Biochemist: The target is Drosophila melanogaster TBC1 domain family member whacked (wkd): MATAPRSLDTISLCSTVSSCPDRNGFYGGFQRTDKPKEPLSKAQIIAREKKWLYMIDNWSIYMSKNYKKIRDRCRKGIPKSVRPKAWFYLSGAYLLKKKNPNVYNELLEKPGNPTTIEEIKKDKHRQFPFHEMFLDEQKVGQIELFNVLKAYSIYNPKVGFCQAQAPIAAFLLMHLPAEDAFWVFVSVCDVYLQDYFIPGLEVIQNDAGILEGLLKKTCPPVYRHLQKHKVEPLLYMTDWFLCAMTRTLPWETLLRVWDCFLAEGIRVIFKVALVIIGASLSRHKVRKTCTGLCETLAVLRSPEEHIVEEEFIINNMMRLNLRVEDFQIEHTRQKARRAKQKAQQEAESSGSGNGHRRNMPTL

The starting nanobody, numbered sequentially along its chain, is: QVQLQESGGGLVQPGGSLRLSCAASGFTFSEYWMSWVRQAPGEGREWVSSIRGSGGSTFYADSVKGRFTIARDNVKNTLYLLMDSLKSDDTAVYYCAKDSEYFLGDFDYWGQGTQVTVSS

The predicted pose of the binder on its target:
Amino acid sequence: MATAPRSLDTISLCSTVSSCPDRNGFYGGFQRTDKPKEPLSKAQIIAREKKWLYMIDNWSIYMSKNYKKIRDRCRKGIPKSVRPKAWFYLSGAYLLKKKNPNVYNELLEKPGNPTTIEEIKKDKHRQFPFHEMFLDEQKVGQIELFNVLKAYSIYNPKVGFCQAQAPIAAFLLMHLPAEDAFWVFVSVCDVYLQDYFIPGLEVIQNDAGILEGLLKKTCPPVYRHLQKHKVEPLLYMTDWFLCAMTRTLPWETLLRVWDCFLAEGIRVIFKVALVIIGASLSRHKVRKTCTGLCETLAVLRSPEEHIVEEEFIINNMMRLNLRVEDFQIEHTRQKARRAKQKAQQEAESSGSGNGHRRNMPTL
Amino acid sequence: QVQLQESGGGLVQPGGSLRLSCAASGFTFSEYWMSWVRQAPGEGREWVSSIRGSGGSTFYADSVKGRFTIARDNVKNTLYLLMDSLKSDDTAVYYCAKDSEYFLGDFDYWGQGTQVTVSS
């Protein structure tokens, strides 16, 4: 029976997860529930909706004096009917819109950077290609996607347009009217994923290092496997983080992760990533088939269906024993490593005699 | 049909420089992330560098940061790797790789490779 790895693998993972094998026989603490979660009754759904609407009506009070209740209710899942409004408030977009009346419409009237506009036009057709909203060039969804991305590129010219932003904007437009979606998008790009989209993508490179350090702590056998095969984290995590999982997770899981993400910030993305990496590669049998770079990336890019189920992801990310201090330690390590690398780059550029290599024009 | 053809490899002394090229055809080059991946004798493949379709964002493996520069010419459909301060550890076959449709890591097409040898 291939239900469990060796006890050493269990020991390697005990710091973050259960020592018992899960329903599929995996040690390492990525457990499925022992039984399917029962659907909420109609009465339970209505009660949760009423609680959410009451919180929204009293939002400033809850944010200032009872944030833990907001967070806990997000972790349970936001009822479908109130989710768009809840996201609008969780992101702070309601304040952004209130402070900036007419700004979205004013941005739409501006021409935008021609190069950026062409990049947006090329990319918008790839977002959720089989969803009715985005199938047709002449449909309102494609027009609204272009408008939100164009408006943002003018709103924050330091960023302009990053290809990873299109799936985020499209995802928000599936839930919210265009102007509301724009302000949630601004908040996600500028606050939750602050500086992720600045050309050079320096912040995501730092966060790739943080993820690697956290993986070393939470899942050492998987970490060692990735190191052995020189699988650097940027290769598998960049799309996950820049797109905020919108290209990675099945629909229902994505909704639940975003309920948590908008409440708790980027650490949710880190935790979801750690669950996917750990669960995908925790079995020694799987690692044995991953004999190199490409085989390992294929497993991480196409995780088994049970790993990306909503309850598996949510329950296991909550069970990771990661504290704020663990993130701070890794942040400090990566900041020091980056400073060393920048000093090395400056020394080598001076030794080379000029900067043409870094400013290589069209070759 | 997607084709990638590397060139520019050769024998070089430690501390020397090389420029690798990769001619691309059969797809809209400017829309895809492109990468260099290398394989030293007896070792697995090692990712080296990646560049965004527009050329505006670049990533480098730690082992090559500050020494290598990735670039692209979207008019000529050509990917480049400028290698400076070469070390014996850089000896490998260097492959040009096309990302499938996402930003990094989903390499669906590869070139035949070009040999770089750094000998003391």

Structural biologist: Every structure and binding outcome here is a computed prediction, not a measurement.

Biochemist: What does the binder substitution S30Q do?

Structural biologist: S30, in CDR1, has no stable target partner. Predicted binding is reduced. The glutamine only grazes target K122, while CDR3 loses contacts with target R301, which may explain the cost.

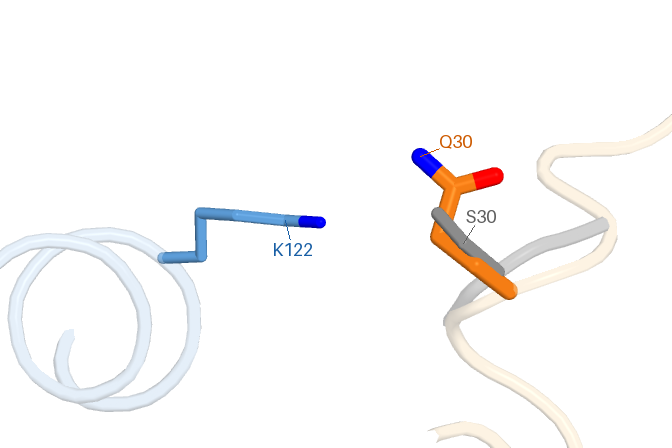
S30Q beside target K122, with the old side chain gray, the new one orange and target residues blue. Here and below, any dashes link polar atoms that lie close in one sampled model; the text counts only contacts that most of the models share.

Biochemist: What about F59Y, E101Y and Y102E together?

Structural biologist: In CDR2, F59 lies against target L201, I204, Q205, L234 and T238, a largely hydrophobic patch. In CDR3, E101 brushes target R126 and Y102 rests on target R247. Predicted binding is essentially unchanged. Y59 hydrogen-bonds to the target's L201 backbone, Y101 meets target R247, and E102 forms salt bridges with target R126 and R247. Losses at target R301 may offset these gains.

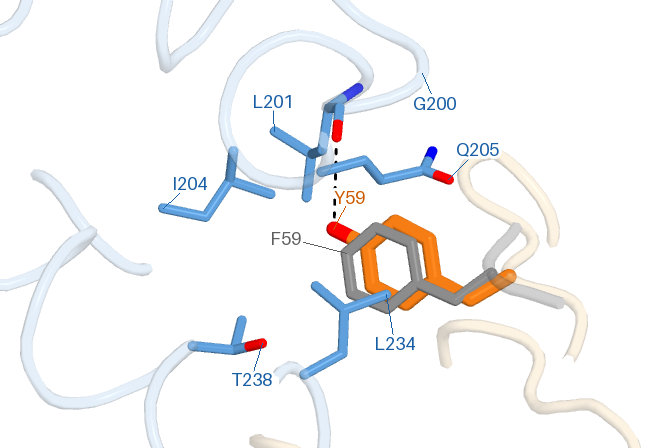
F59Y among target L201, I204, Q205 and L234.

Biochemist: And F59Y alone?

Structural biologist: F59 starts on that same patch. Predicted binding is greatly reduced, and no reliable pose emerges. Burying a hydroxyl may be costly, though the previous candidate shows that any penalty depends on context.

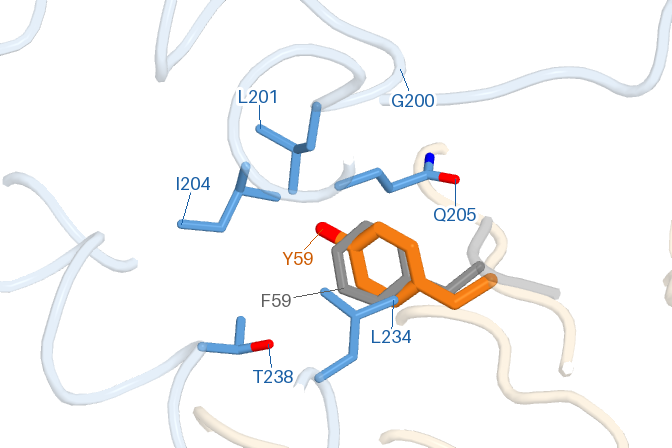
F59Y with target L201, I204, L234 and T238.

Biochemist: How does G56S fare?

Structural biologist: G56, in CDR2, skims target P199 and G200. This substitution reduces predicted binding. S56 makes a backbone hydrogen bond with target G200, but the pose moves and binder W33 and Y102 lose packing, perhaps outweighing that bond.

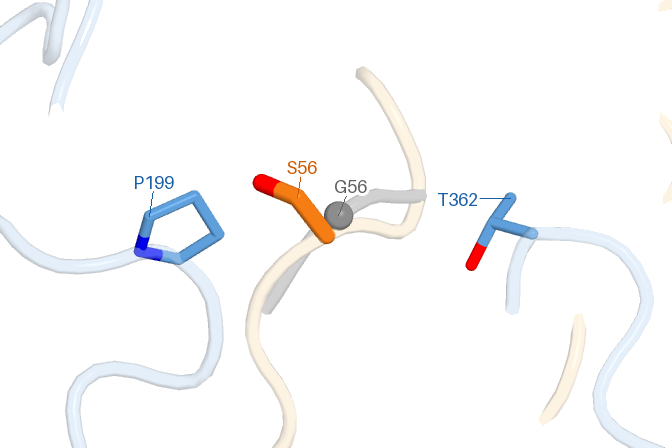
G56S with target P199 and T362.

Biochemist: What happens with R52S plus F59W?

Structural biologist: R52, in CDR2, lightly contacts target F161, C162 and Q163, while F59 covers the hydrophobic patch. Predicted binding is improved, making this the current lead. S52 has no lasting contact, and W59 keeps the phenylalanine's partners. Its larger ring may fill the patch better, but neither substitution is tested alone.

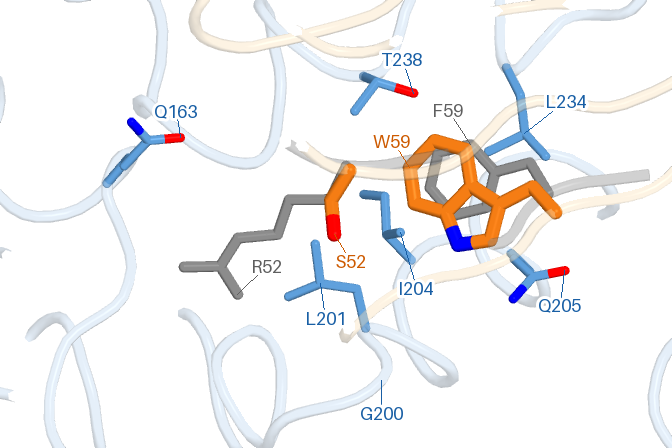
F59W and R52S with target Q163, L201, I204 and L234.

Biochemist: From there, what about S52R, W59Y and D62K?

Structural biologist: S52 lacks a partner, W59 occupies the patch, and framework D62 has a salt bridge to target R337 and a hydrogen bond to target Q341. Predicted binding stays about the same. In a shifted pose, K62 pairs with target E212, Y59 bonds to the target's L201 backbone, and R52 makes only glancing contact. Lost CDR contacts may cancel the gains.

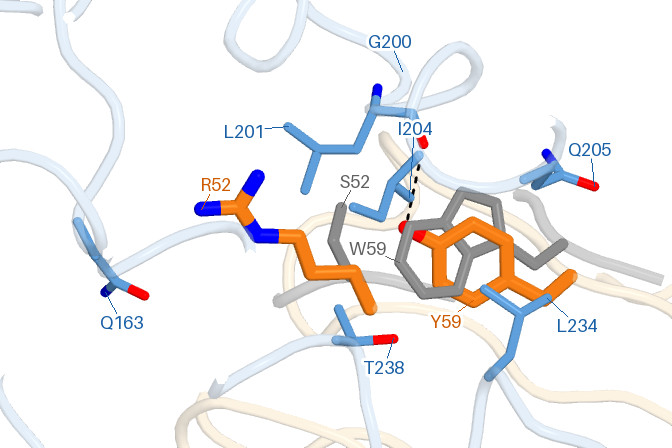
W59Y and S52R with target Q163, L201, I204 and L234.

Biochemist: And S57L, W59N and F103W?

Structural biologist: S57, in CDR2, sits against target G200 and L201, and W59 against the patch. F103, in CDR3, touches target A164, T238, D239, L242 and C243. Predicted binding is sharply reduced. No dependable pose remains to interpret. Small, polar asparagine plausibly suits the patch poorly, but any of these substitutions could contribute.

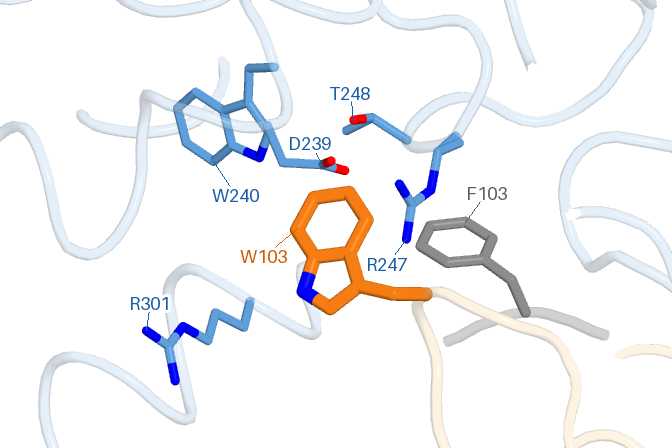
F103W, with the old binder laid onto the new pose, near target D239, W240, R247 and R301.

Biochemist: What if only S52R and D62K are made?

Structural biologist: Again S52 is unengaged, and D62 contacts target R337 and Q341. Predicted binding is about unchanged. The pose shifts, R52 reaches target Q163 and L201, and K62 bonds to target E212 and the E232 backbone. Trading one salt bridge for another may bring little net benefit.

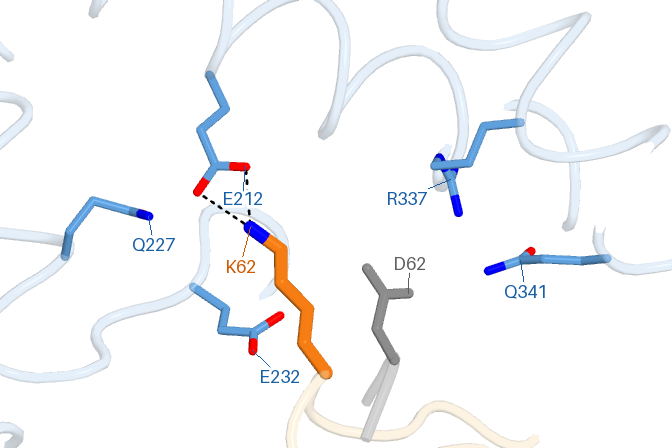
D62K with target E212, E232, R337 and Q341.

Biochemist: And S52R and D62K with F103R?

Structural biologist: S52 and D62 start as before, and F103's neighbors include the acidic target D239. Predicted binding is slightly improved, so this candidate becomes the current lead. The pose shifts, and R103 forms a salt bridge with target D239 despite approaching the positive target R301. Only F103R separates this from the previous candidate, suggesting a modest benefit from matching the aspartate's charge.

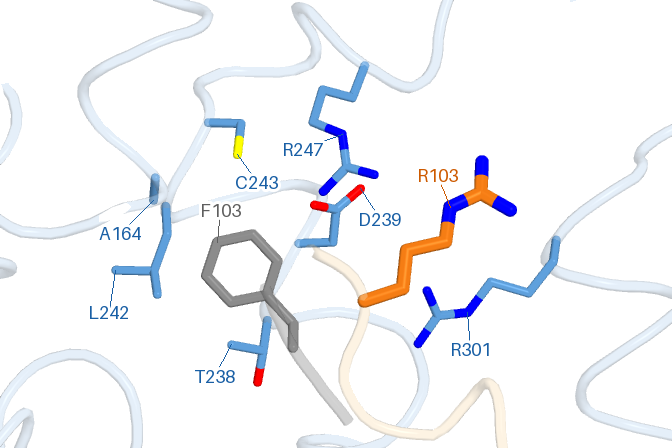
F103R with target D239, L242, C243 and R301.

Biochemist: How do E101Y and Y102W compare with that?

Structural biologist: E101 now pairs with target R126 but sits near the negative target D123. Y102 hydrogen-bonds to target R126 and Q127 and leans on target R247. There is no appreciable change in predicted binding. Y101 bonds to target D123, while W102 retains packing but loses the tyrosine's hydrogen bonds, possibly an even trade.

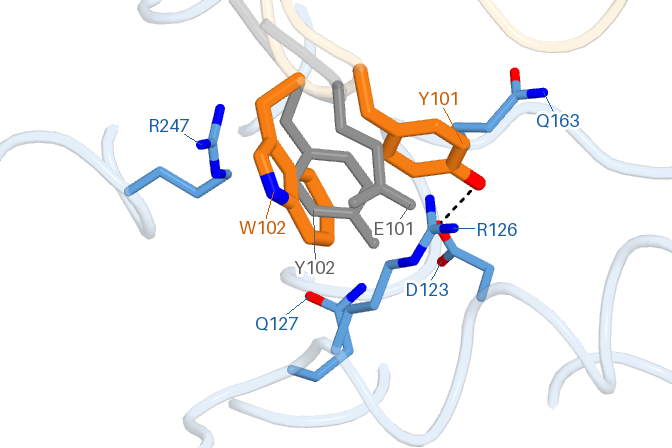
Y102W and E101Y with target D123, R126, Q127 and R247.

Biochemist: What about E101Y, Y102E and R103Y?

Structural biologist: E101 and Y102 both engage target R126, and R103 contacts target D239 and R301. Predicted binding holds roughly level. With the pose shifted, Y101 bonds to target D123, R126 and Q163, and E102 pairs with target R247. Y103 keeps the packing without the salt bridge, so gains and losses may balance.

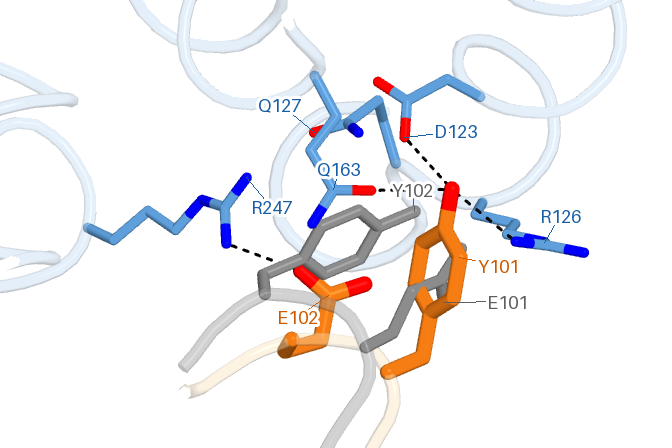
Y102E and E101Y with target D123, R126, Q163 and R247.

Biochemist: And W59Y, S100E and E101Y?

Structural biologist: W59 covers the patch, S100 in CDR3 has no regular partner, and E101 pairs with target R126. This leaves predicted binding about unchanged. E100 pairs with target R6 and Y101 bonds to target D123. Y59 bonds to the target's L201 backbone but loses packing against target L201 and T238, perhaps erasing any gain.

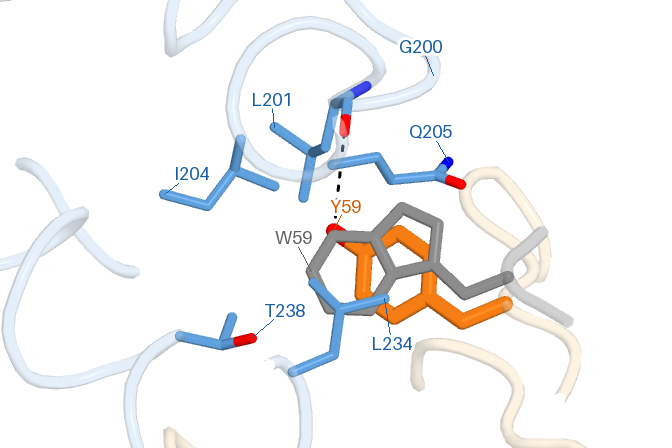
W59Y with target L201, I204, L234 and T238.

Biochemist: What does E101Y do by itself?

Structural biologist: E101 lies by target R126 and D123, attracted to one and repelled by the other. Predicted binding is improved, and this becomes the current lead. Y101 packs against both and target Q163, hydrogen-bonding to target D123 and Q163. A neutral ring probably relieves repulsion while adding contact. Its companion substitutions may have masked this earlier.

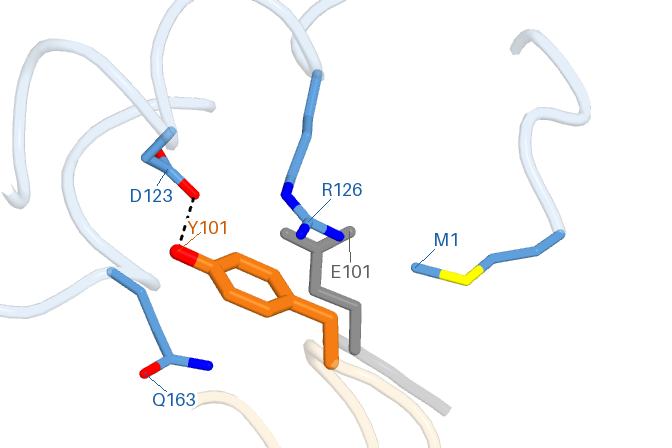
E101Y with target D123, R126 and Q163.

Biochemist: And Y102F?

Structural biologist: Y102 now hydrogen-bonds to target D123 and Q127 and nestles against target R126, Q163, P167 and R247. Removing its hydroxyl reduces predicted binding. F102 touches only target P5 and R247, suggesting that the hydroxyl helps seat the ring in these polar surroundings.

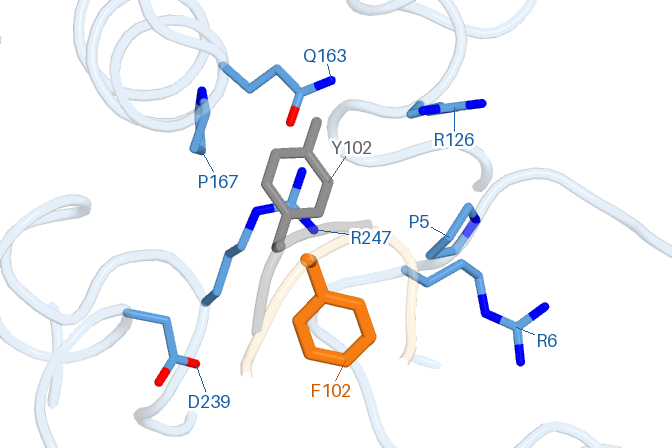
Y102F with target P5, R126, Q163, P167 and R247.

Biochemist: Which candidate is best overall?

Structural biologist: The one carrying F59W, D62K, E101Y and F103R, with R52 restored. Its predicted binding is greatly improved over the start, with moderate confidence in the interface. Its sequence is: QVQLQESGGGLVQPGGSLRLSCAASGFTFSEYWMSWVRQAPGEGREWVSSIRGSGGSTWYAKSVKGRFTIARDNVKNTLYLLMDSLKSDDTAVYYCAKDSYYRLGDFDYWGQGTQVTVSS

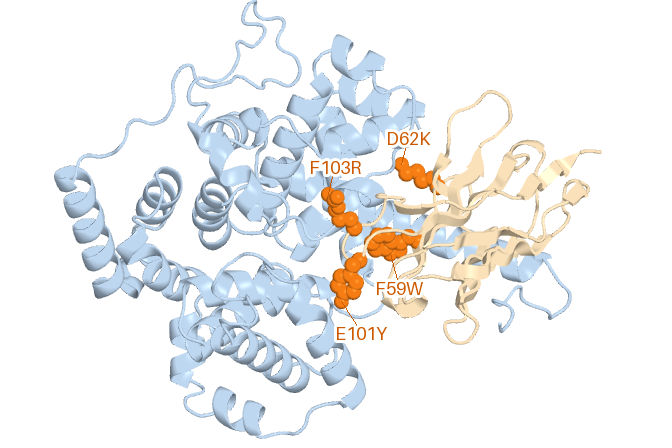
The final complex, with the target pale blue, the binder pale orange and side chains that differ from the start as orange spheres.

Biochemist: So what does this target want from a binder?

Structural biologist: The predictions favor a large aromatic at binder position 59, with tryptophan covering the patch around target L201, I204 and L234. They favor tyrosines at 101 and 102, combining packing with hydrogen bonds around target D123, R126 and Q163. Arginine at 103 offers a slight advantage near target D239, although its salt bridge does not persist in the final model. Lysine at 62 complements target E212 without a demonstrated benefit of its own. Binder W47 and L104 supply further packing on target L235.

The predictions argue against glutamine at 30, serine at 56 and phenylalanine at 102. At 59, tyrosine is unreliable and asparagine is suspect, though the latter appears only alongside other substitutions.